# Substitutions in an antibody Fv against ClpS

A helical proline, flanked by two glutamines, lay at the heart of the site on the target, the ATP-dependent Clp protease adapter protein ClpS from Cyanobacteriota.

Target sequence: MSVEIIQKPSTVRKLAPRYRVLLHNDDFNPMEYVVQTLMATVPSLTQPQAVNVMMEAHTNGMGLVIVCALEHAEFYAETLNNHGLSSSIEPDD

Starting Fv: VH: QVQLVQSGAEVKKPGASVKVSCKASGYTFTKYFMNWMRQAPGQGLEWMGWIYPKFGWTTYADKFQGRVTFTLDTSISTAYMELSRLRSDDTAVYYCARLDDDLLGLDYWGQGTLVTVSS VL: DVVMTQSPLSLPVTLGQPASISCRSSQSLVDANGDNSLHWYLQKPGQSPQLLIYLASNRYSGVPDRFSGSGSGTDFTLKISRVEAEDVGVYYCMQNLGSHSTFGQGTKLEIK

A model of the two together, with the target as the first chain:
């Protein structure tokens, strides 16, 4: 029985680009609406996590929603903005 | 010591309402989501919803939307569940339980309150 | 809502033998921290439910080490390495990711 040996050059590590989804404070939306919208938009947030994101935005001006791939980050930020929240993305160093 | 103590058993007629209390002690009442569940005789657990005592926010399972109301009296660290327009299939044991914000599980449960709805 | 499906629904076991309970969700339960938002409860006869396993695999305080949880995403397992008489009751898995929570149907463990 022969074994096929595939010779390859040295392996180059690829890191998938990751992006931070940010929630910015606003004085217009009720806090309950913000938390409910976060949980509806980002299905991987638990109730305490969504409350913490809202409280960070309220207290510090900005809260980190999630770190994810670009396509998901764009979708989340756009969906949050479409629901009247203020959200942006930035590369996660 | 964390403890959740519920009000006593109730017997109701169809069409009435019931209000079950859940008194918390041994922790900061406003820090943790409070969940409500029920269990009909011989059946499984059914999630009814939660209330967040810090802000009074509520979420109800679709099945109970429009019939259940969660309220609070934070001065006595007490949560309430009111279920209206009772029917015989609302006969169940009703539970409150605290959601731990680190473990994310329901770590403390009340002793349960039997509500019997009969004609 | 996320559907939680347990199997088996009835589990007769001989004392000292292992037991295994499956729980499957209709959606991934991985949260923003990478933890699985899946918890196991035991309801002993005539008692309130009690937390056994949180975040899929962590034993709650006071739970014997014969209980273990495993799995991720949509497929989870509770194992009891050697069933004791005090393990009799109904076991529930529960998900609480997002705004709504759901329980599995329950698995009744009995000594045969």
């Amino acid at each position: 029985m022969s074994v096929e040996i595939i010779q390859k050059p040295s392996t180059v590590r690829k890191l998938a680009p990751r992006y931070r989804v940010l929630l910015h404070n606003d004085d217009f939306n009720p806090m309950e609406y913000v938390v409910q919208t976060l949980m509806a938009t980002v299905p991987s947030l638990t109730q305490p996590q969504a409350v913490n994101v809202m409280m960070e935005a309220h207290t510090n001006g900005m809260g980190l929603v999630i770190v994810c791939a670009l396509e998901h980050a764009e979708f989340y930020a756009e969906t949050l903005n479409n629901h009247g929240l203020s959200s942006s993305i930035e590369p996660d160093d | 010591q964390v403890q959740l103590v519920q009000s006593g058993a109730e017997v109701k007629k169809p069409g009435a309402s019931v209000k079950v209390s859940c008194k918390a002690s041994g922790y900061t009442f406003t820090k943790y989501f409070m969940n409500w569940m029920r269990q009909a005789p011989g059946q499984g657990l059914e999630w009814m919803g939660w209330i967040y005592p810090k802000f009074g926010w509520t979420t109800y399972a679709d099945k109970f939307q429009g019939r259940v109301t969660f309220t609070l009296d934070t001065s006595i660290s007490t949560a309430y569940m009111e279920l209206s327009r009772l029917r015989s299939d609302d006969t169940a044991v009703y539970y409150c339980a605290r959601l731990d914000d680190d473990l994310l599980g329901l770590d403390y449960w009340g002793q349960g309150t039997l509500v019997t709805v009969s004609s | 809502d996320v559907v939680m499906t347990q199997s088996p629904l009835s589990l007769p076991v001989t004392l000292g033998q292992p037991a295994s309970i499956s729980c499957r969700s209709s959606q991934s339960l991985v949260d923003a921290n990478g933890d699985n938002s899946l918890h196991w409860y035991l309801q002993k006869p005539g008692q309130s439910p009690q937390l056994l396993i949180y975040l899929a695999s962590n034993r709650y305080s006071g739970v014997p080490d014969r209980f273990s949880g495993s799995g991720s995403g949509t497929d989870f397992t509770l194992k009891i390495s050697r069933v004791e008489a005090e393990d009799v009751g109904v076991y529930y898995c529960m998900q609480n990711l997002g705004s709504h929570s759901t329980f599995g149907q329950g698995t009744k463990l009995e000594i045969k």

All structures and effects on binding were computed rather than measured. Numbering ran sequentially along each chain; binder residues carry VH or VL, and target residues have no prefix. Each variant was built on the working design, the best so far, initially the starting Fv.

## VL Leu97→Val and VL Gly98→Thr

In CDR-L3, VL Leu97 lay against Pro43 and Ser44, while the VL Gly98 backbone hydrogen-bonded to Leu45 and Gln47. The variant was predicted to perform far worse than the working design. No reliable pose emerged; two β-branched residues may have distorted the loop.

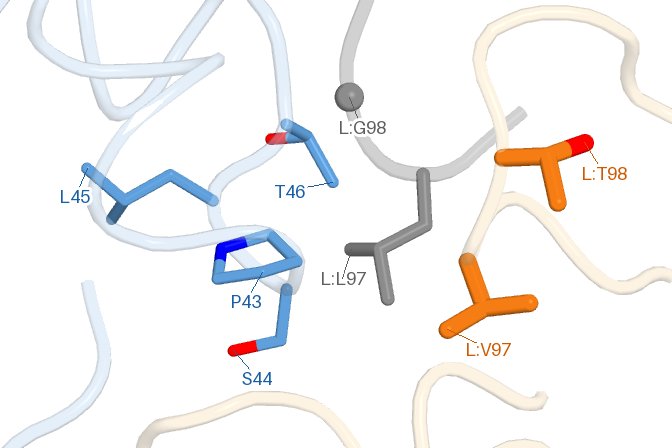
VL Leu97→Val and VL Gly98→Thr near Pro43, Ser44 and Leu45, with old side chains gray, new ones orange and target residues blue. Dashes in these pictures mark polar contacts in a single prediction; only those that persist from model to model count as bonds in the text.

## VH Leu99→Tyr and VL Asp31→Gln

VH Leu99 in CDR-H3 touched Pro48, and VL Asp31 in CDR-L1 hydrogen-bonded to Gln49. The computed effect on binding was strongly negative. The geometry was uncertain, but either longer side chain could have overshot its partner.

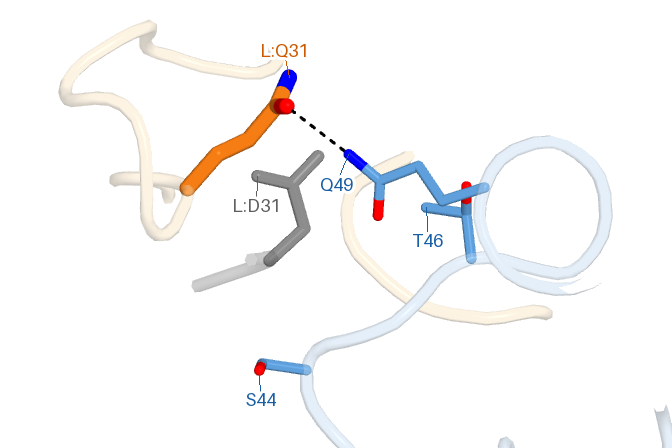
VL Asp31→Gln near Ser44, Thr46 and Gln49.

## VH Phe33→Trp and VH Tyr52→Trp

VH Phe33 in CDR-H1 covered Gln47, Pro48 and Val51, and VH Tyr52 in CDR-H2 also met Val51. The binder's modelled hold was weaker, with no dependable placement. Perhaps two indoles were too bulky around Val51.

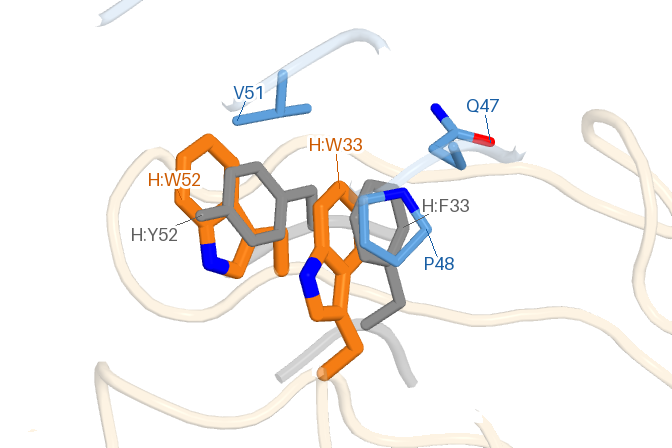
VH Phe33→Trp and VH Tyr52→Trp beside Gln47, Pro48 and Val51.

## VH Trp50→Val, VH Trp57→Val and VL Gly98→Ser

In CDR-H2, VH Trp50 met Gln47, and VH Trp57 covered a helical patch of Met31, Glu32, Val35 and Met54. VL Gly98 supplied backbone hydrogen bonds. The predicted verdict was severe impairment. No pose was trustworthy, but valines probably could not cover what the rings had.

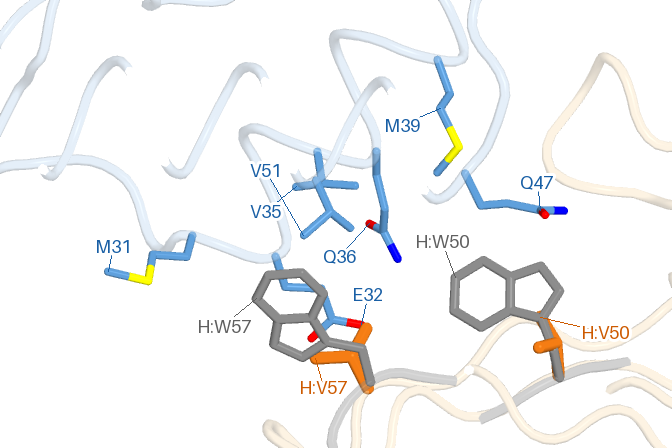
VH Trp57→Val and VH Trp50→Val, overlaid on the working design's pose near Met31, Val35 and Gln47.

## VL Val30→Ile and VL Leu97→Trp

VL Val30 in CDR-L1 grazed Ser44, which VL Leu97 contacted along with Pro43. This variant performed far worse in the prediction and could not be placed reliably. Added bulk may have crowded that target loop.

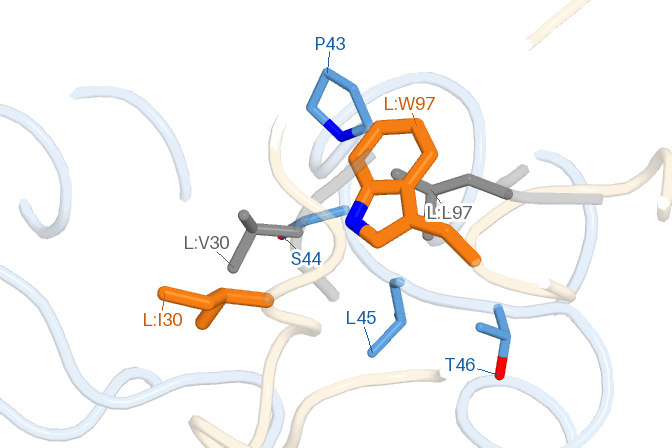
VL Leu97→Trp and VL Val30→Ile beside Pro43 and Ser44.

## VH Trp57→Glu and VL Leu97→Asp

Acids replaced the residues covering the Met31 patch and Pro43. The expected effect on binding was sharply negative. The pose remained unresolved, though burying charges against largely nonpolar surfaces was probably costly.

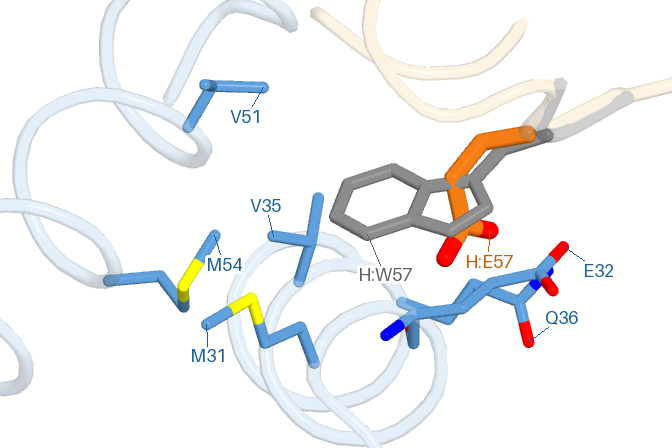
VH Trp57→Glu, overlaid on the working design's pose near Met31, Glu32 and Val35.

## VL Asp31→Arg and VL Asn96→Asp

VL Asp31 bonded to Gln49, while VL Asn96 in CDR-L3 brushed Thr46 and Gln47. The predicted hold was weaker, and the new contacts were uncertain. Arginine's side chain, unable to accept a hydrogen bond, may have suited Gln49 poorly.

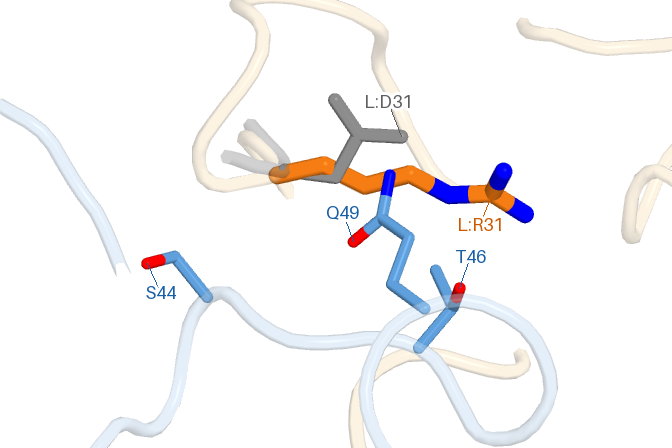
VL Asp31→Arg, overlaid on the working design's pose near Thr46 and Gln49.

## VH Leu99→Phe, VH Leu104→Ile and VL Val30→Phe

Both CDR-H3 leucines rested on Pro48, and VL Val30 skimmed Ser44. The variant was expected to bind less well than the working design and lacked a clear pose. All three positions stayed hydrophobic, suggesting a problem of shape.

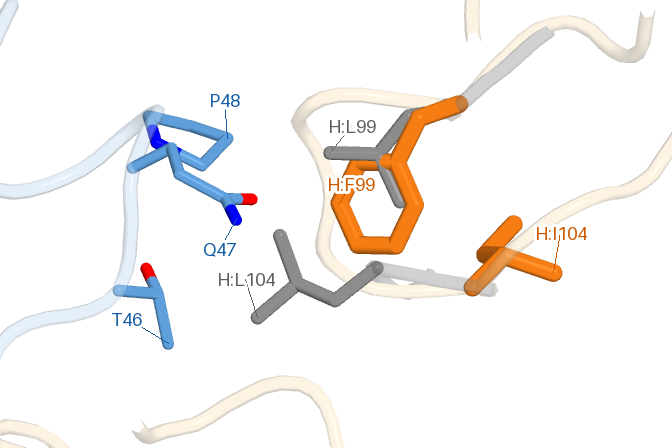
VH Leu99→Phe and VH Leu104→Ile, overlaid on the working design's pose around Pro48.

## VH Trp50→His, VH Trp57→His and VL Ala32→Thr

The tryptophans covered Gln47 and the Met31 patch. VL Ala32 in CDR-L1 touched Ile66 and hydrogen-bonded to Ser44, backbone to backbone. The computed verdict was heavy impairment, without a credible pose. Smaller, more polar rings may have sacrificed packing.

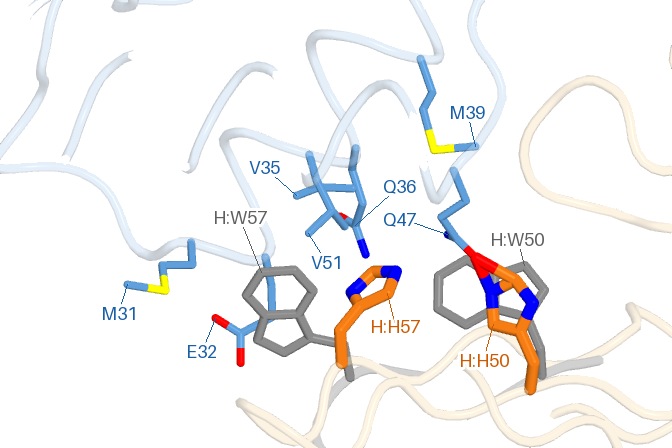
VH Trp57→His and VH Trp50→His near Met31, Val35 and Gln47.

## VH Phe33→Tyr, VH Phe55→Tyr and VH Thr58→Asp

VH Phe33 sat over Pro48 and nearby residues; in CDR-H2, VH Phe55 met Met31 and VH Thr58 grazed Glu32 and Gln36. The modelled effect was strongly negative. With the pose unsettled, buried hydroxyls or repulsion from Glu32 remained only possible explanations.

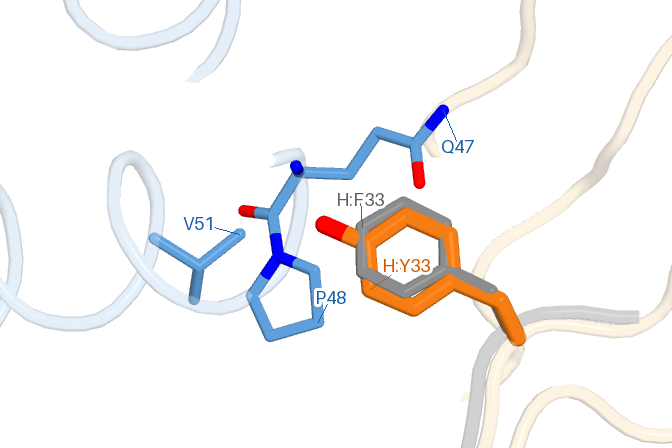
VH Phe33→Tyr, overlaid on the working design's pose near Gln47, Pro48 and Val51.

## VL Asn33→His and VL Leu97→Trp

VL Asn33 in CDR-L1 scarcely reached Gln49, while VL Leu97 leaned on Pro43 and Ser44. The predicted hold was much weaker and the placement doubtful. Tryptophan here had now featured in two setbacks, suggesting limited room, though it was never tested alone.

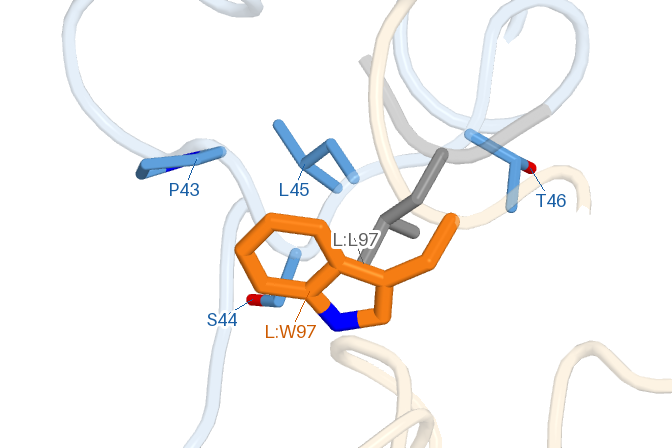
VL Leu97→Trp beside Pro43, Ser44, Leu45 and Thr46.

## VL Ala32→Val and VL Ser99→Ala

VL Ala32 bonded to Ser44 and touched Ile66; VL Ser99 in CDR-L3 met Met39. The predicted verdict was a large improvement, and this variant became the working design.

VL Val32 kept both contacts and added packing against Ser44, Leu45 and Gln49. VL Ala99 stayed on Met39, and VH Thr59 in CDR-H2 gained a hydrogen bond to Gln36. Valine plausibly filled spare space, and alanine may have suited the nonpolar methionine, but their contributions could not be separated.

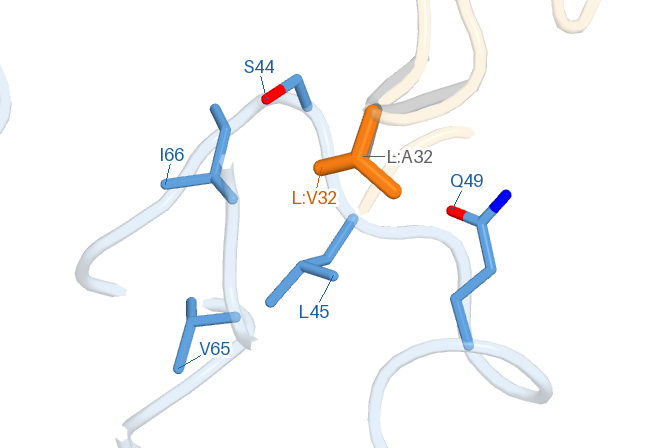
VL Ala32→Val among Ser44, Leu45, Gln49 and Ile66.

## VL Ser37→Asn and VL His100→Arg

VL Ser37 in CDR-L1 brushed Thr46, and VL His100 in CDR-L3 had no lasting contact. Predicted performance was on par with the working design, which was retained. The asparagine only grazed Thr46 and the arginine Gln47, while VH Phe55 lost a contact with Met55. Both substitutions may have been too peripheral to matter here.

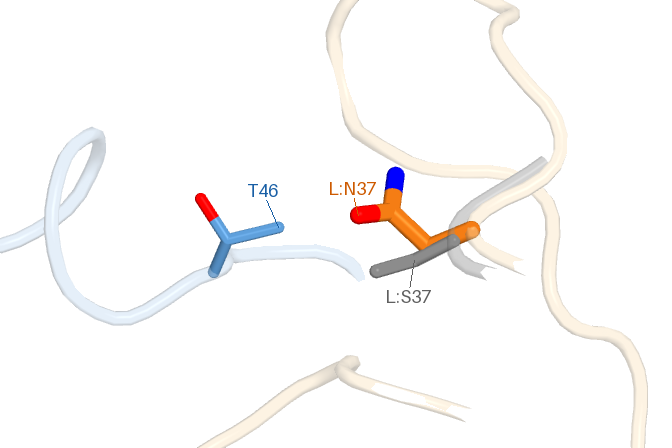
VL Ser37→Asn beside Thr46.

## VH Leu104→Pro and VL Val32→Ala

VH Leu104 rested on Pro48, and VL Val32 nestled among Ser44, Leu45, Gln49 and Ile66. The computed effect was strongly negative. The new proline made no steady contact, and alanine kept only the Ser44 bond and Ile66 contact. VL Ala99 gained a backbone bond to Gln47 but left Met39, VL Leu97 left Pro43, and VH Thr59 lost its Gln36 bond. Reduced packing probably loosened the wider interface.

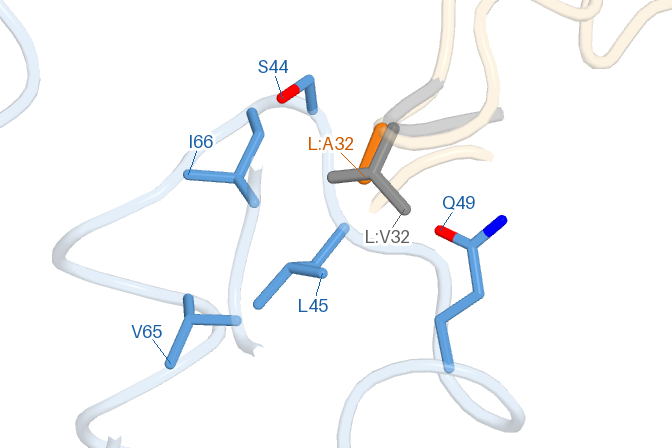
VL Val32→Ala among Ser44, Leu45, Gln49 and Ile66.

## VH Trp57→Tyr, VH Thr59→Ser and VL Gly98→Leu

VH Trp57 covered the Met31 patch, VH Thr59 bonded to Gln36, and VL Gly98 to Leu45 and Gln47. The modelled hold was far weaker, with no convincing pose. Every variant replacing this glycine had fared badly, suggesting that a side chain was unwelcome, although other substitutions always came with it.

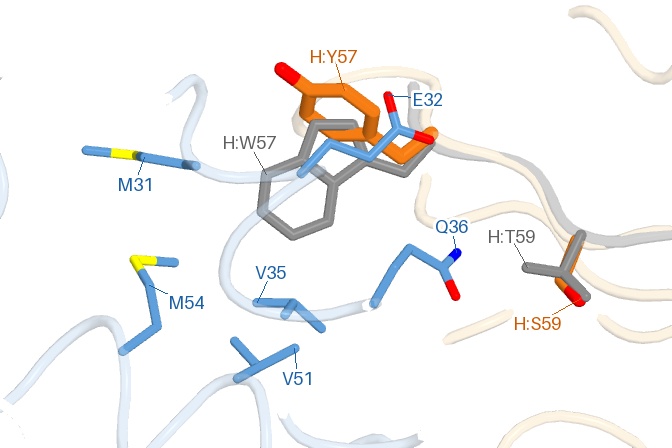
VH Trp57→Tyr and VH Thr59→Ser, overlaid on the working design's pose near Met31, Val35 and Gln36.

## VH Trp57→Phe, VH Leu103→Met and VL His100→Arg

VH Trp57 lay on the Met31 patch, whereas VH Leu103 in CDR-H3 and VL His100 made no persistent contact. The computed verdict was a large improvement, and all three substitutions entered the working design.

VH Phe57 kept the tryptophan's partners, and the VH Thr58 backbone gained hydrogen bonds to Glu32 and Gln36. VH Met103 still lacked a steady contact, and VL Arg100 merely brushed Gln47. A compact, nonpolar ring may have let CDR-H2 settle closer, but no substitution could be credited alone.

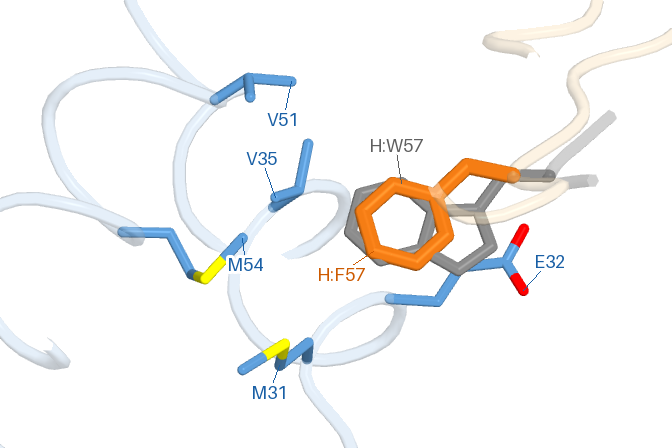
VH Trp57→Phe against Met31, Glu32, Val35 and Met54.

## VH Leu104→Asp and VL Val32→Gly

VH Leu104 touched Pro48, and VL Val32 contacted Ser44, Leu45, Gln49 and Ile66. The variant was predicted to perform worse than the working design. Aspartate only grazed Thr46, and glycine kept just the Ser44 backbone bond. Lost nonpolar packing apparently outweighed new contacts from VH Asp101 to Pro48 and VL Asn96 to Gln47.

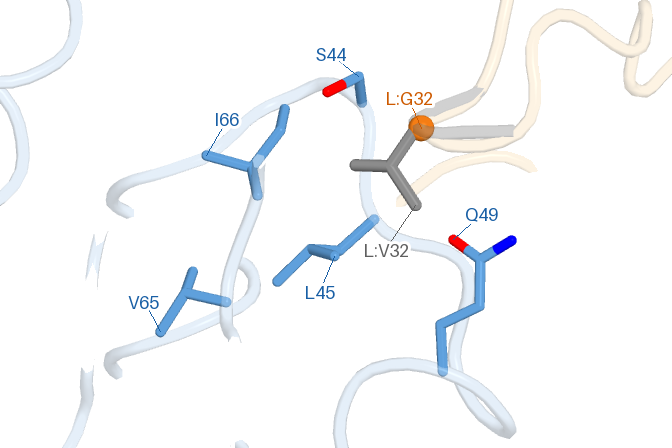
VL Val32→Gly among Ser44, Leu45, Gln49 and Ile66.

## The final design and the site's preferences

The best design carried VH Trp57→Phe, VH Leu103→Met, VL Ala32→Val, VL Ser99→Ala and VL His100→Arg. It was predicted to bind far better than the starting Fv, through a confidently modelled interface.

Final Fv: VH: QVQLVQSGAEVKKPGASVKVSCKASGYTFTKYFMNWMRQAPGQGLEWMGWIYPKFGFTTYADKFQGRVTFTLDTSISTAYMELSRLRSDDTAVYYCARLDDDMLGLDYWGQGTLVTVSS VL: DVVMTQSPLSLPVTLGQPASISCRSSQSLVDVNGDNSLHWYLQKPGQSPQLLIYLASNRYSGVPDRFSGSGSGTDFTLKISRVEAEDVGVYYCMQNLGARSTFGQGTKLEIK

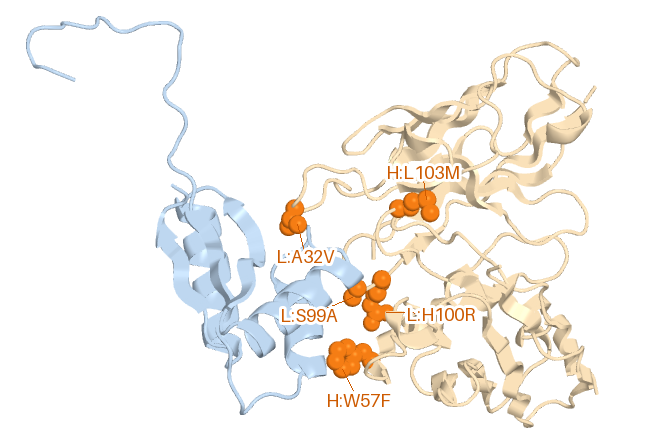
The final complex, with ClpS pale blue, the binder pale orange and side chains changed from the start as orange spheres.

Because substitutions always came in groups, preferences at single positions remained inferences. In VH, the predictions favored VH Phe33, VH Leu99 and VH Leu104 around Pro48, with the aromatic VH Trp50 on Met39 and Gln47 and VH Tyr52 on Val51. The Met31 patch was best served by the nonpolar ring of VH Phe57, alongside hydrogen bonds from VH Thr58 and VH Thr59.

In VL, they favored a hydrogen bond from VL Asp31 to Gln49, modest aliphatic side chains at VL Val32, VL Leu97 and VL Ala99, and VL Gly98 for backbone pairing with Leu45. They disfavored variants with larger rings around Pro48, polar or small residues at VH 57, less bulk at VL 32, or any side chain at VL 98.